Mutating a nanobody against a Paenibacillus acyl carrier-related protein

The target is the peptide maturation system acyl carrier-related protein of Paenibacillus, possibly one domain of it: MDLDQVREEINEIVFDVMGMDKNKLKDENYFYEDLLGEAMQFSPRDLLVLFVHIEERLQIQIPEADILNGCFNSLDRIHSTVCRIIQEKRIKELV

The starting nanobody, numbered sequentially and not by an antibody scheme: QVQLAETGGGLVQPGGARTLSCAASESGGRFLVMGWYRQAPGKPRELVAEIFIPGATTYGDSLKGRFTISRDNAANTVNLQMNNLAPEDTALYYCNALVYRRGKFKEYWGQGTQVTVSS

The two are predicted to dock like this:
């Protein structure tokens, strides 16, 4: 997957799972918002569903350490974590 | 099948405290959300608290601050600390788990443990 398209792919997953307004997902003010907070209102159940769909649709495995360090705190943190994982997977496949 | 085993219910004085514990029969790992619901006689079942990972928790309305959910060792056990209990907290408390297995989400319920706050 092209790293430049990771944000769009994550936004499509969030739209499919949560039904969240695509304009809100593109807004930089919401990109950094706490997913469990008042503006985004995700629940722990929503985070589990999102986590599973991200791993399945992007064919990646998110390390437990990243999850415990706040990978699912915001769309920004998810994006940066996923980009790192995809880049590391590309490097391993070239060897 | 996941089996949920609840402990910690019983009779408690007003203003008292109690800890409920729930253990899952098999590891759900990071793919498991656990929580507590309660049902008082004649009322619908309502959310008390749920947890995905440490720091990713939600509480029912007006329960945050009095009730605290936490996960213990490898995330197969959750605890609910209940403080400053009042008669309106009298209910059957159910452990709940949402598990992802074999491409599907499945929900499991415990049999419930009674908490009774004397009036």
């Amino acid at each position: 997957m092209d790293l430049d398209q990771v944000r769009e792919e994550i936004n499509e997953i969030v739209f499919d799972v949560m039904g969240m307004d695509k304009n809100k997902l593109k807004d930089e003010n919401y990109f950094y918002e706490d997913l469990l907070g008042e503006a985004m209102q995700f629940s722990p159940r929503d985070l589990l569903v999102l986590f599973v769909h991200i791993e399945e649709r992007l064919q990646i495995q998110i390390p437990e350490a990243d999850i415990l360090n706040g990978c699912f705190n915001s769309l920004d943190r998810i994006h940066s974590t996923v980009c790192r994982i995809i880049q590391e997977k590309r490097i391993k496949e070239l060897v | 099948q996941v089996q949920l085993a609840e402990t910690g219910g019983g009779l408690v004085q007003p203003g008292g405290a109690r800890t409920l514990s729930c253990a899952a029969s098999e590891s759900g790992g990071r793919f498991l959300v656990m929580g507590w619901y309660r049902q008082a006689p004649g009322k619908p079942r309502e959310l008390v608290a749920e947890i995905f990972i440490p720091g990713a928790t939600t509480y029912g309305d007006s329960l945050k601050g009095r009730f605290t959910i936490s996960r213990d060792n490898a995330a197969n056990t959750v605890n609910l600390q209940m403080n400053n209990l009042a008669p309106e907290d009298t209910a059957l408390y159910y452990c709940n788990a949402l598990v992802y297995r074999r491409g599907k989400f499945k929900e499991y319920w415990g049999q419930g443990t009674q908490v009774t706050v004397s009036s």

All structures and binding outcomes described here are computed, and none comes from an experiment.

The first design carries A56I+Y100W. In the starting nanobody, the initial template, CDR2 residue Ala56 grazes target Leu36, Pro44 and Leu47, while Tyr100 in CDR3 lies against target Val52 and hydrogen-bonds to target Glu56. Predicted binding is much weaker, and no reliable pose emerges. Tryptophan lacks the tyrosine hydroxyl and may forfeit that bond, though either larger side chain could be responsible.

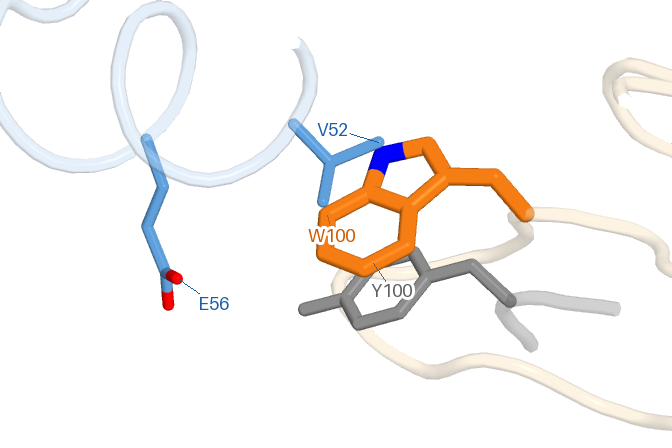
Y100W beside target Val52 and Glu56, with the old side chain in gray, the new one in orange and target residues in blue. These views use one predicted model apiece and draw its polar contacts as dashes; the text counts only contacts that most of the models share.

A56P+F105L+E107D combines a change at Ala56 with two in CDR3, where Phe105 covers target Leu48, Val49 and Val52 and Glu107 forms a salt bridge with target Arg45. The combination is predicted to impair binding severely, leaving the binder's position uncertain. Proline constrains the backbone and the other replacements have less reach, but their effects cannot be separated.

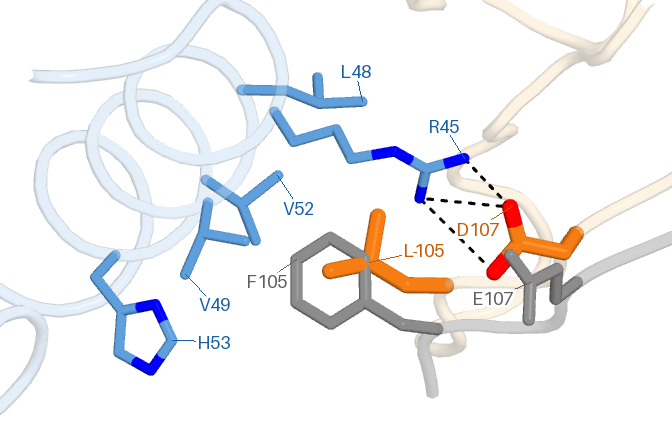
F105L and E107D with target Arg45, Leu48, Val49, Val52 and His53.

R30W+E50Q alters two charged residues. Arg30 in CDR1 rests on target Phe51 and pairs with target Glu55, and Glu50 in CDR2 touches target Pro44 and pairs with target Arg45. Predicted binding is far weaker, with no dependable complex. Neutral side chains can form neither salt bridge, which is a plausible cause.

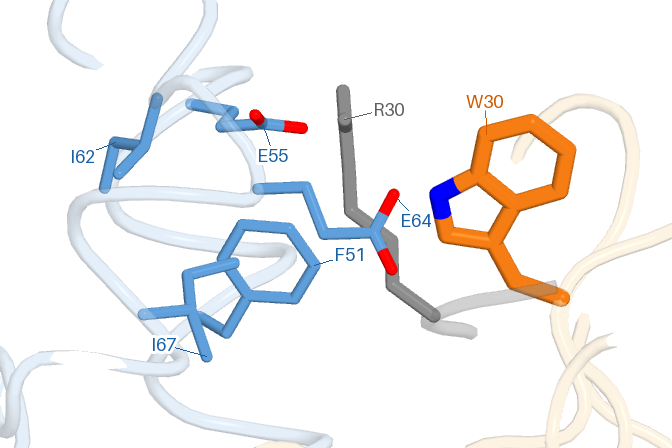
R30W, laid onto the template's pose, near target Phe51, Glu55 and Ile62.

I53Y acts alone on a CDR2 residue that contacts target Ile67. It is predicted to impair binding greatly, and the model finds no convincing pose. A long, rigid ring with a polar tip may fit poorly where a compact branched side chain meets this greasy surface.

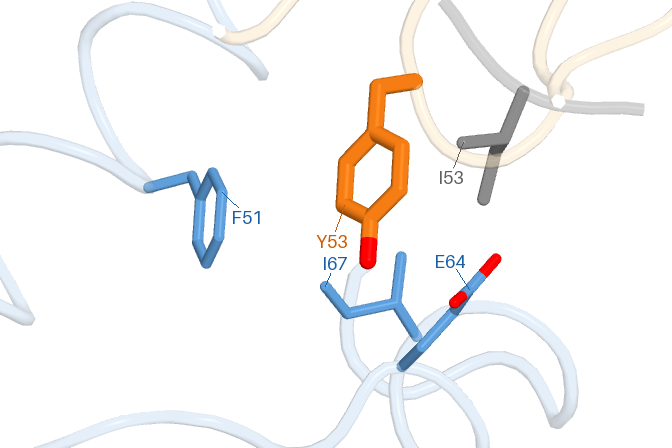
I53Y, superimposed on the template's pose, with target Phe51, Glu64 and Ile67.

In M34L+P54F+E107D, Met34 of CDR1 has no steady contact to begin with, Pro54 of CDR2 only brushes target Leu68, and Glu107 holds its salt bridge to target Arg45. Predicted binding is stronger, and this design becomes the template. The pose shifts, and Phe54 settles among target Leu47, Leu48, Phe51, Ile67 and Phe72. Binder Ala56 moves against target Pro44, while binder Val33 leaves target Pro44, Arg45 and Leu48. Neither Leu34 nor Asp107 holds a contact. Burying an aromatic ring in a hydrophobic pocket probably outweighs the lost salt bridge, although the mutation is not tested alone.

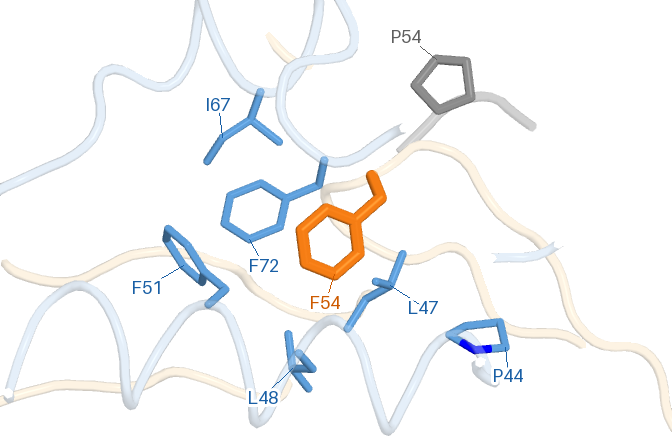
P54F among target Pro44, Leu47, Leu48, Phe51, Ile67 and Phe72, with the old binder laid onto the new pose.

K106V replaces a CDR3 lysine that makes no steady contact with the target. The mutation is predicted to improve binding and joins the template. Val106 makes no lasting contact either, so the interface does not explain the gain. Valine favors extended backbones and might steady the loop, but that is conjecture.

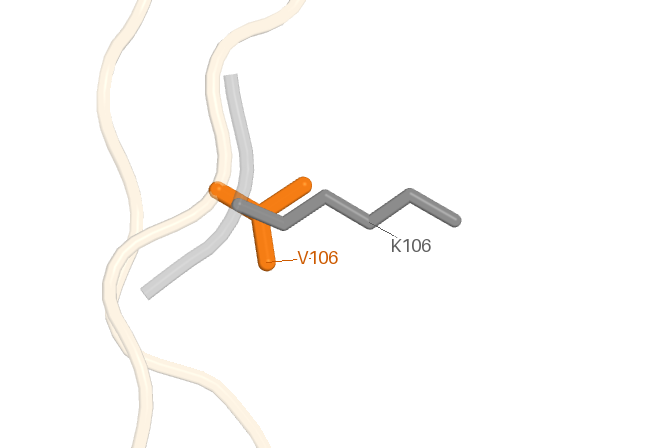
K106V, with no target residue near enough to draw.

Next is R30K+L32Y+E50Q. In this template, Arg30 meets target Phe51 and Glu55 and also hydrogen-bonds to the backbone of target Ile62. Leu32 in CDR1 lies against target Leu48 and Phe51, and Glu50 still pairs with target Arg45. Predicted binding is much weaker, and the pose is unresolved. Lysine keeps the charge but lacks the broad guanidinium group that can serve several partners at once. Crowding by Tyr32 or loss of the Glu50 charge could matter just as much.

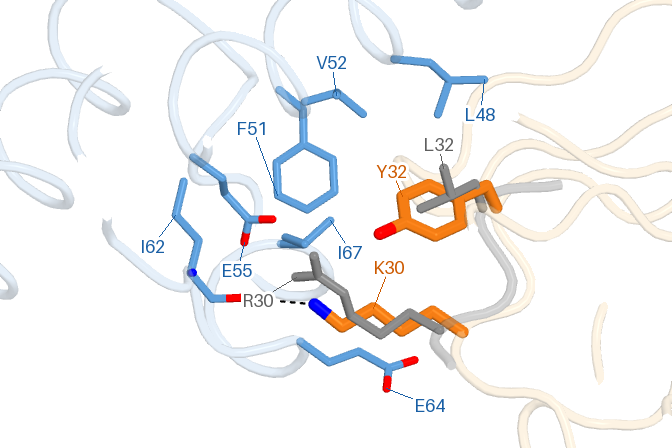
R30K and L32Y near target Leu48, Phe51, Glu55 and Ile62.

T57E puts a negative charge at a CDR2 position with no regular target partner. Predicted binding is essentially unchanged, and the template keeps threonine. Glu57 finds no partner either and presumably stays in solvent. Binder Phe105 picks up a contact with target Val49, to no evident benefit.

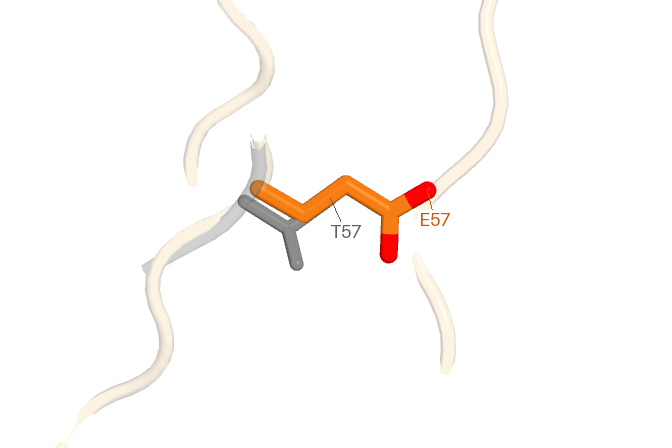
T57E, with no target residue in drawing range.

I53F+A56G changes the CDR2 residues that touch target Ile67 and Pro44, respectively. The pair is predicted to impair binding. Phe53 reaches target Leu47, Leu48, Phe51, Ile67 and Phe72, the pocket that binder Phe54 occupied. Phe54 gives up target Leu48, Phe51 and Ile67 and gains Pro44, while Gly56 loses touch with the target. The two rings appear to compete for one site, and glycine may also loosen the loop.

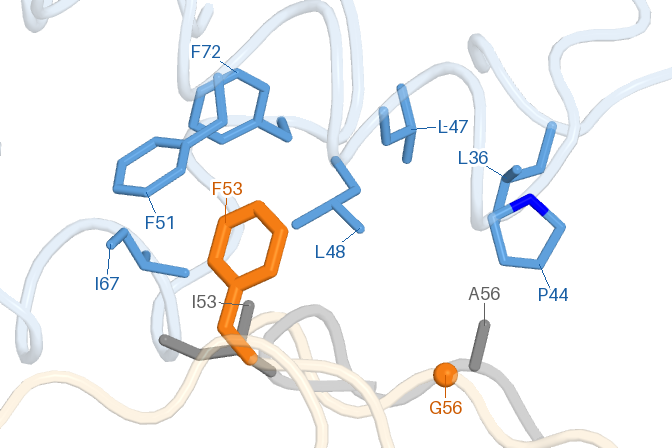
I53F and A56G with target Pro44, Leu47, Leu48, Phe51, Ile67 and Phe72.

L32W+F54I enlarges the residue lying on target Leu48 and Phe51 and shrinks the one in the hydrophobic pocket. Predicted binding is far weaker. Trp32 has the same partners as leucine did, but Ile54 retains only target Leu47. Binder Tyr100 gains target Phe51 and loses its hold on Glu56, hydrogen bond included. An underfilled pocket and the missing bond are both likely costs.

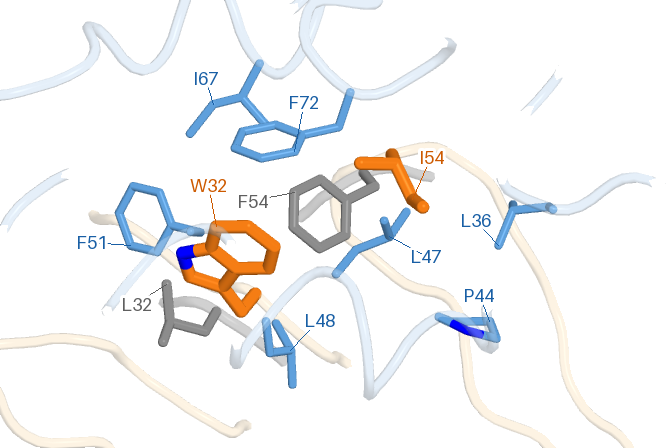
F54I and L32W with target Leu47, Leu48, Phe51, Ile67 and Phe72.

F52L+F54I replaces two CDR2 rings, the pocket residue and Phe52, which spans target Pro44, Arg45 and Leu48. This design is predicted to impair binding sharply. Leu52 no longer reaches target Leu48, and Ile54 touches target Pro44, Leu47 and Ile67 but misses Leu48 and both pocket phenylalanines. Elsewhere, binder Leu32 and Ile53 gain contacts with target Val52 and Phe51, respectively, which binder Phe105 and Arg30 lose. Both designs with Ile54 suggest that hydrophobicity alone is insufficient and that the pocket suits a flat ring.

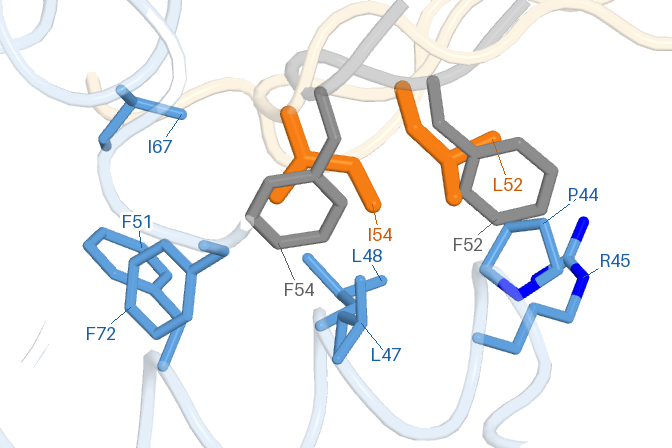
F54I and F52L beside target Pro44, Arg45, Leu47, Leu48, Phe51, Ile67 and Phe72.

F52V+F105W changes Phe52 again, together with Phe105, whose one steady partner in the template is target Val52. Predicted binding is weaker. Binder Val52 keeps target Pro44 and Leu48 but loses Arg45, and Trp105 spreads over target Leu48, Val49 and Val52. The wider coverage may fail to repay the loss of the ring at position 52, or tryptophan may itself fit awkwardly.

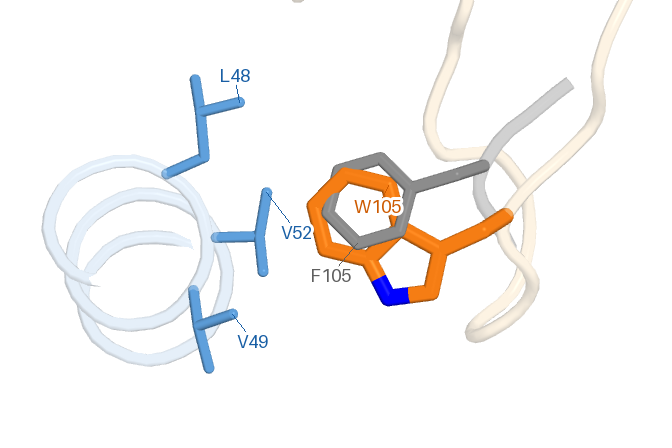
F105W against target Leu48, Val49 and Val52.

G29I+T57E involves a CDR1 glycine and the CDR2 threonine, neither in steady contact with the target. Predicted binding stays about level, and the template stands. Both new side chains also remain clear of the target, which probably explains why such different chemistry is tolerated.

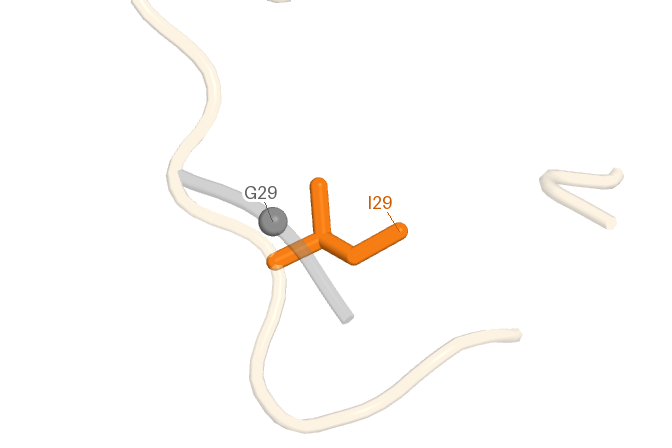
G29I, with no target residue close enough to show.

L98D introduces a charge at a CDR3 position that lightly touches target Arg45 and Leu48. On its own, it is predicted to impair binding. Asp98 does form a salt bridge with target Arg45, while binder Leu32 loses target Phe51. Stripping water from a carboxylate beside a hydrophobic surface may cost more than the ion pair returns.

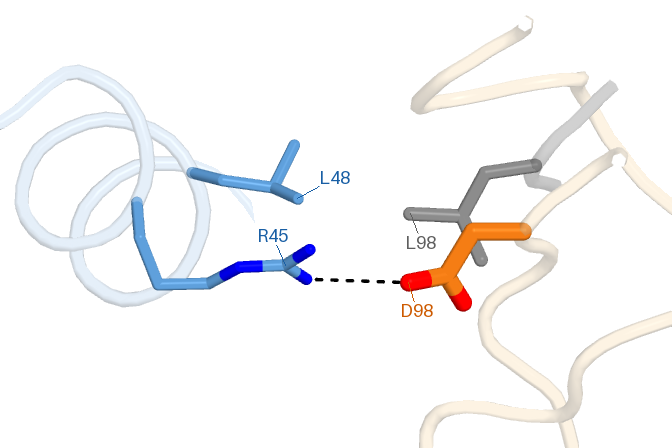
L98D next to target Arg45 and Leu48.

E50P+Y100E+G103V affects the Glu50 salt bridge to target Arg45, the Tyr100 contacts with target Val52 and Glu56, and CDR3 residue Gly103, which skims target Glu56. Predicted binding is very much weaker, with no trustworthy pose. Glu100 would bring like charges together at target Glu56, and proline cannot pair with arginine. Proline and valine could also strain the backbone, so no single cause stands out.

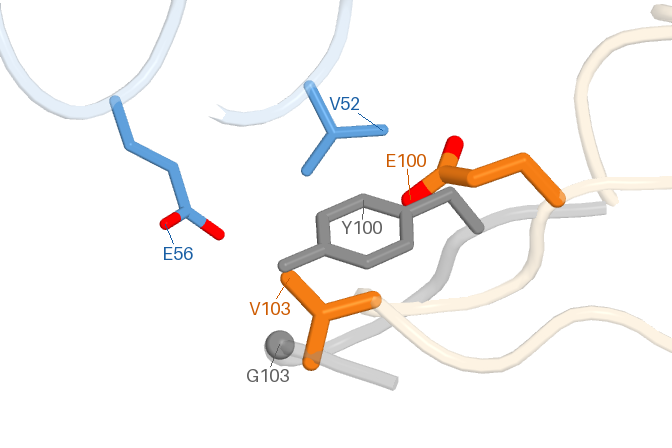
Y100E and G103V near target Val52 and Glu56.

L32I+I53H changes the leucine against target Leu48 and Phe51 and the isoleucine against target Ile67. Together they are predicted to impair binding heavily, and the binder cannot be placed with certainty. Histidine, like tyrosine earlier, brings a polar ring to a nonpolar contact. Isoleucine at 32 branches closer to the backbone and may also disturb the fit.

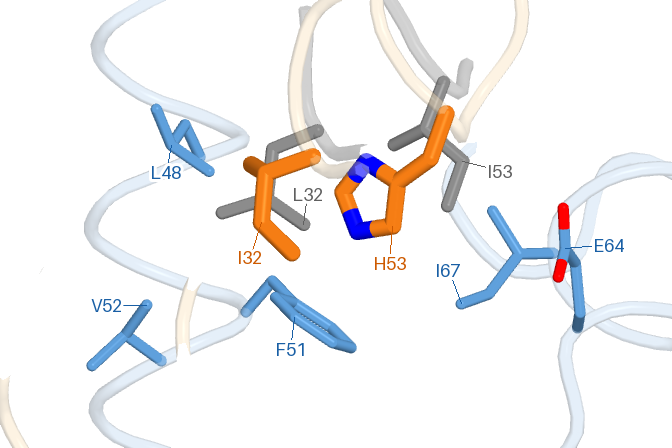
I53H and L32I with target Leu48, Phe51, Val52, Glu64 and Ile67.

A56I+T58I makes two CDR2 positions more hydrophobic. Ala56 contacts target Pro44, and Thr58 has no steady partner in the current pose. Predicted binding is stronger, and both mutations enter the template. Ile56 bridges target Leu36 and Pro44, and Ile58 just reaches Pro44. Framework residue Asn73 now hydrogen-bonds to target Glu64, binder Phe105 gains target Val49, and binder Phe52 loses target Arg45. Extending the nonpolar contact is a likely reason for the gain. The very different result with A56I+Y100W may reflect Trp100 or the earlier pose.

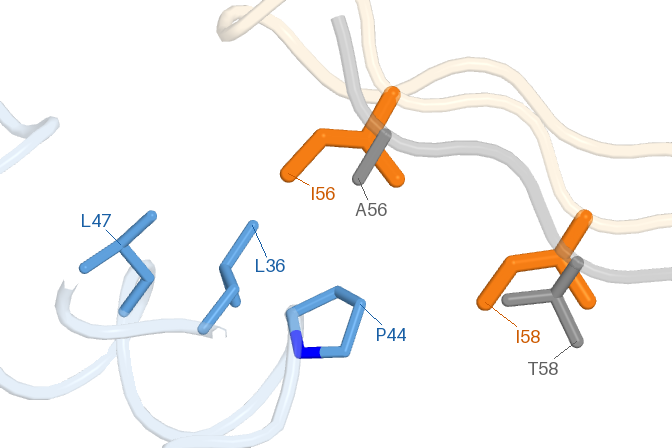
A56I and T58I beside target Leu36, Pro44 and Leu47.

I53G+F54W removes the side chain that now touches target Phe51 and Ile67 and enlarges the ring in the pocket. Predicted binding is far weaker, and no credible pose remains. Tryptophan may be too large for the site, or glycine may deprive the loop of needed support.

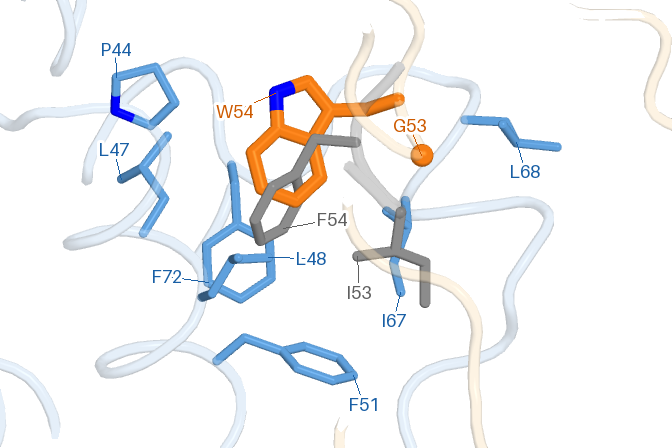
F54W and I53G among target Leu47, Leu48, Phe51, Ile67, Leu68 and Phe72.

The best design overall is M34L+P54F+A56I+T58I+K106V+E107D. Its modelled interface is well defined, and its predicted binding is much stronger than that of the starting nanobody.

Its sequence is: QVQLAETGGGLVQPGGARTLSCAASESGGRFLVLGWYRQAPGKPRELVAEIFIFGITIYGDSLKGRFTISRDNAANTVNLQMNNLAPEDTALYYCNALVYRRGKFVDYWGQGTQVTVSS

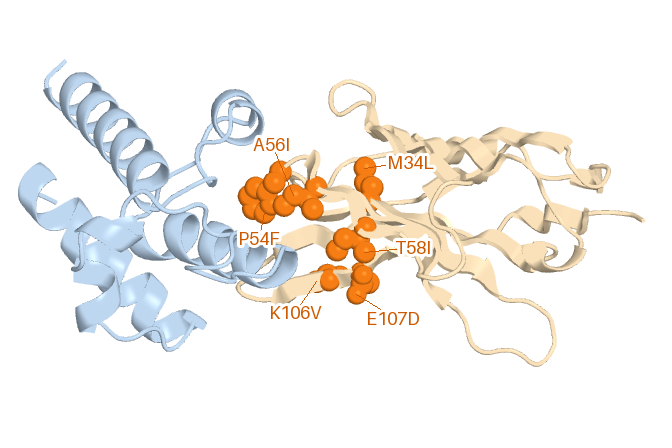
The whole final complex, with the target in pale blue, the binder in pale orange and side chains that differ from the start as orange spheres.

Against this target, the predictions favor a hydrophobic CDR2 built around a phenylalanine at binder position 54, filling the pocket formed by target Leu47, Leu48, Phe51, Ile67 and Phe72. Beside it they favor a compact isoleucine at 53, an aromatic ring at 52 over target Pro44 and Leu48, and isoleucines at 56 and 58 toward the target's Leu36 and Pro44 edge. Binder Leu32 and Phe105 cover the adjoining helical surface, and valine is preferred to lysine at 106 without any direct contact.

Polar groups are favored around the rim, where binder Arg30 meets target Glu55 and the Ile62 backbone, binder Tyr100 meets target Glu56, and binder Asn73 meets target Glu64. Glu50 is prudent to keep, although its salt bridge is not among the final design's main contacts and it is never mutated alone. The predictions argue against a ring at 53, a smaller or larger residue at 54, loss of the ring at 52 and a carboxylate at 98. Of these, only I53Y and L98D are tested singly, so the other cautions are less certain.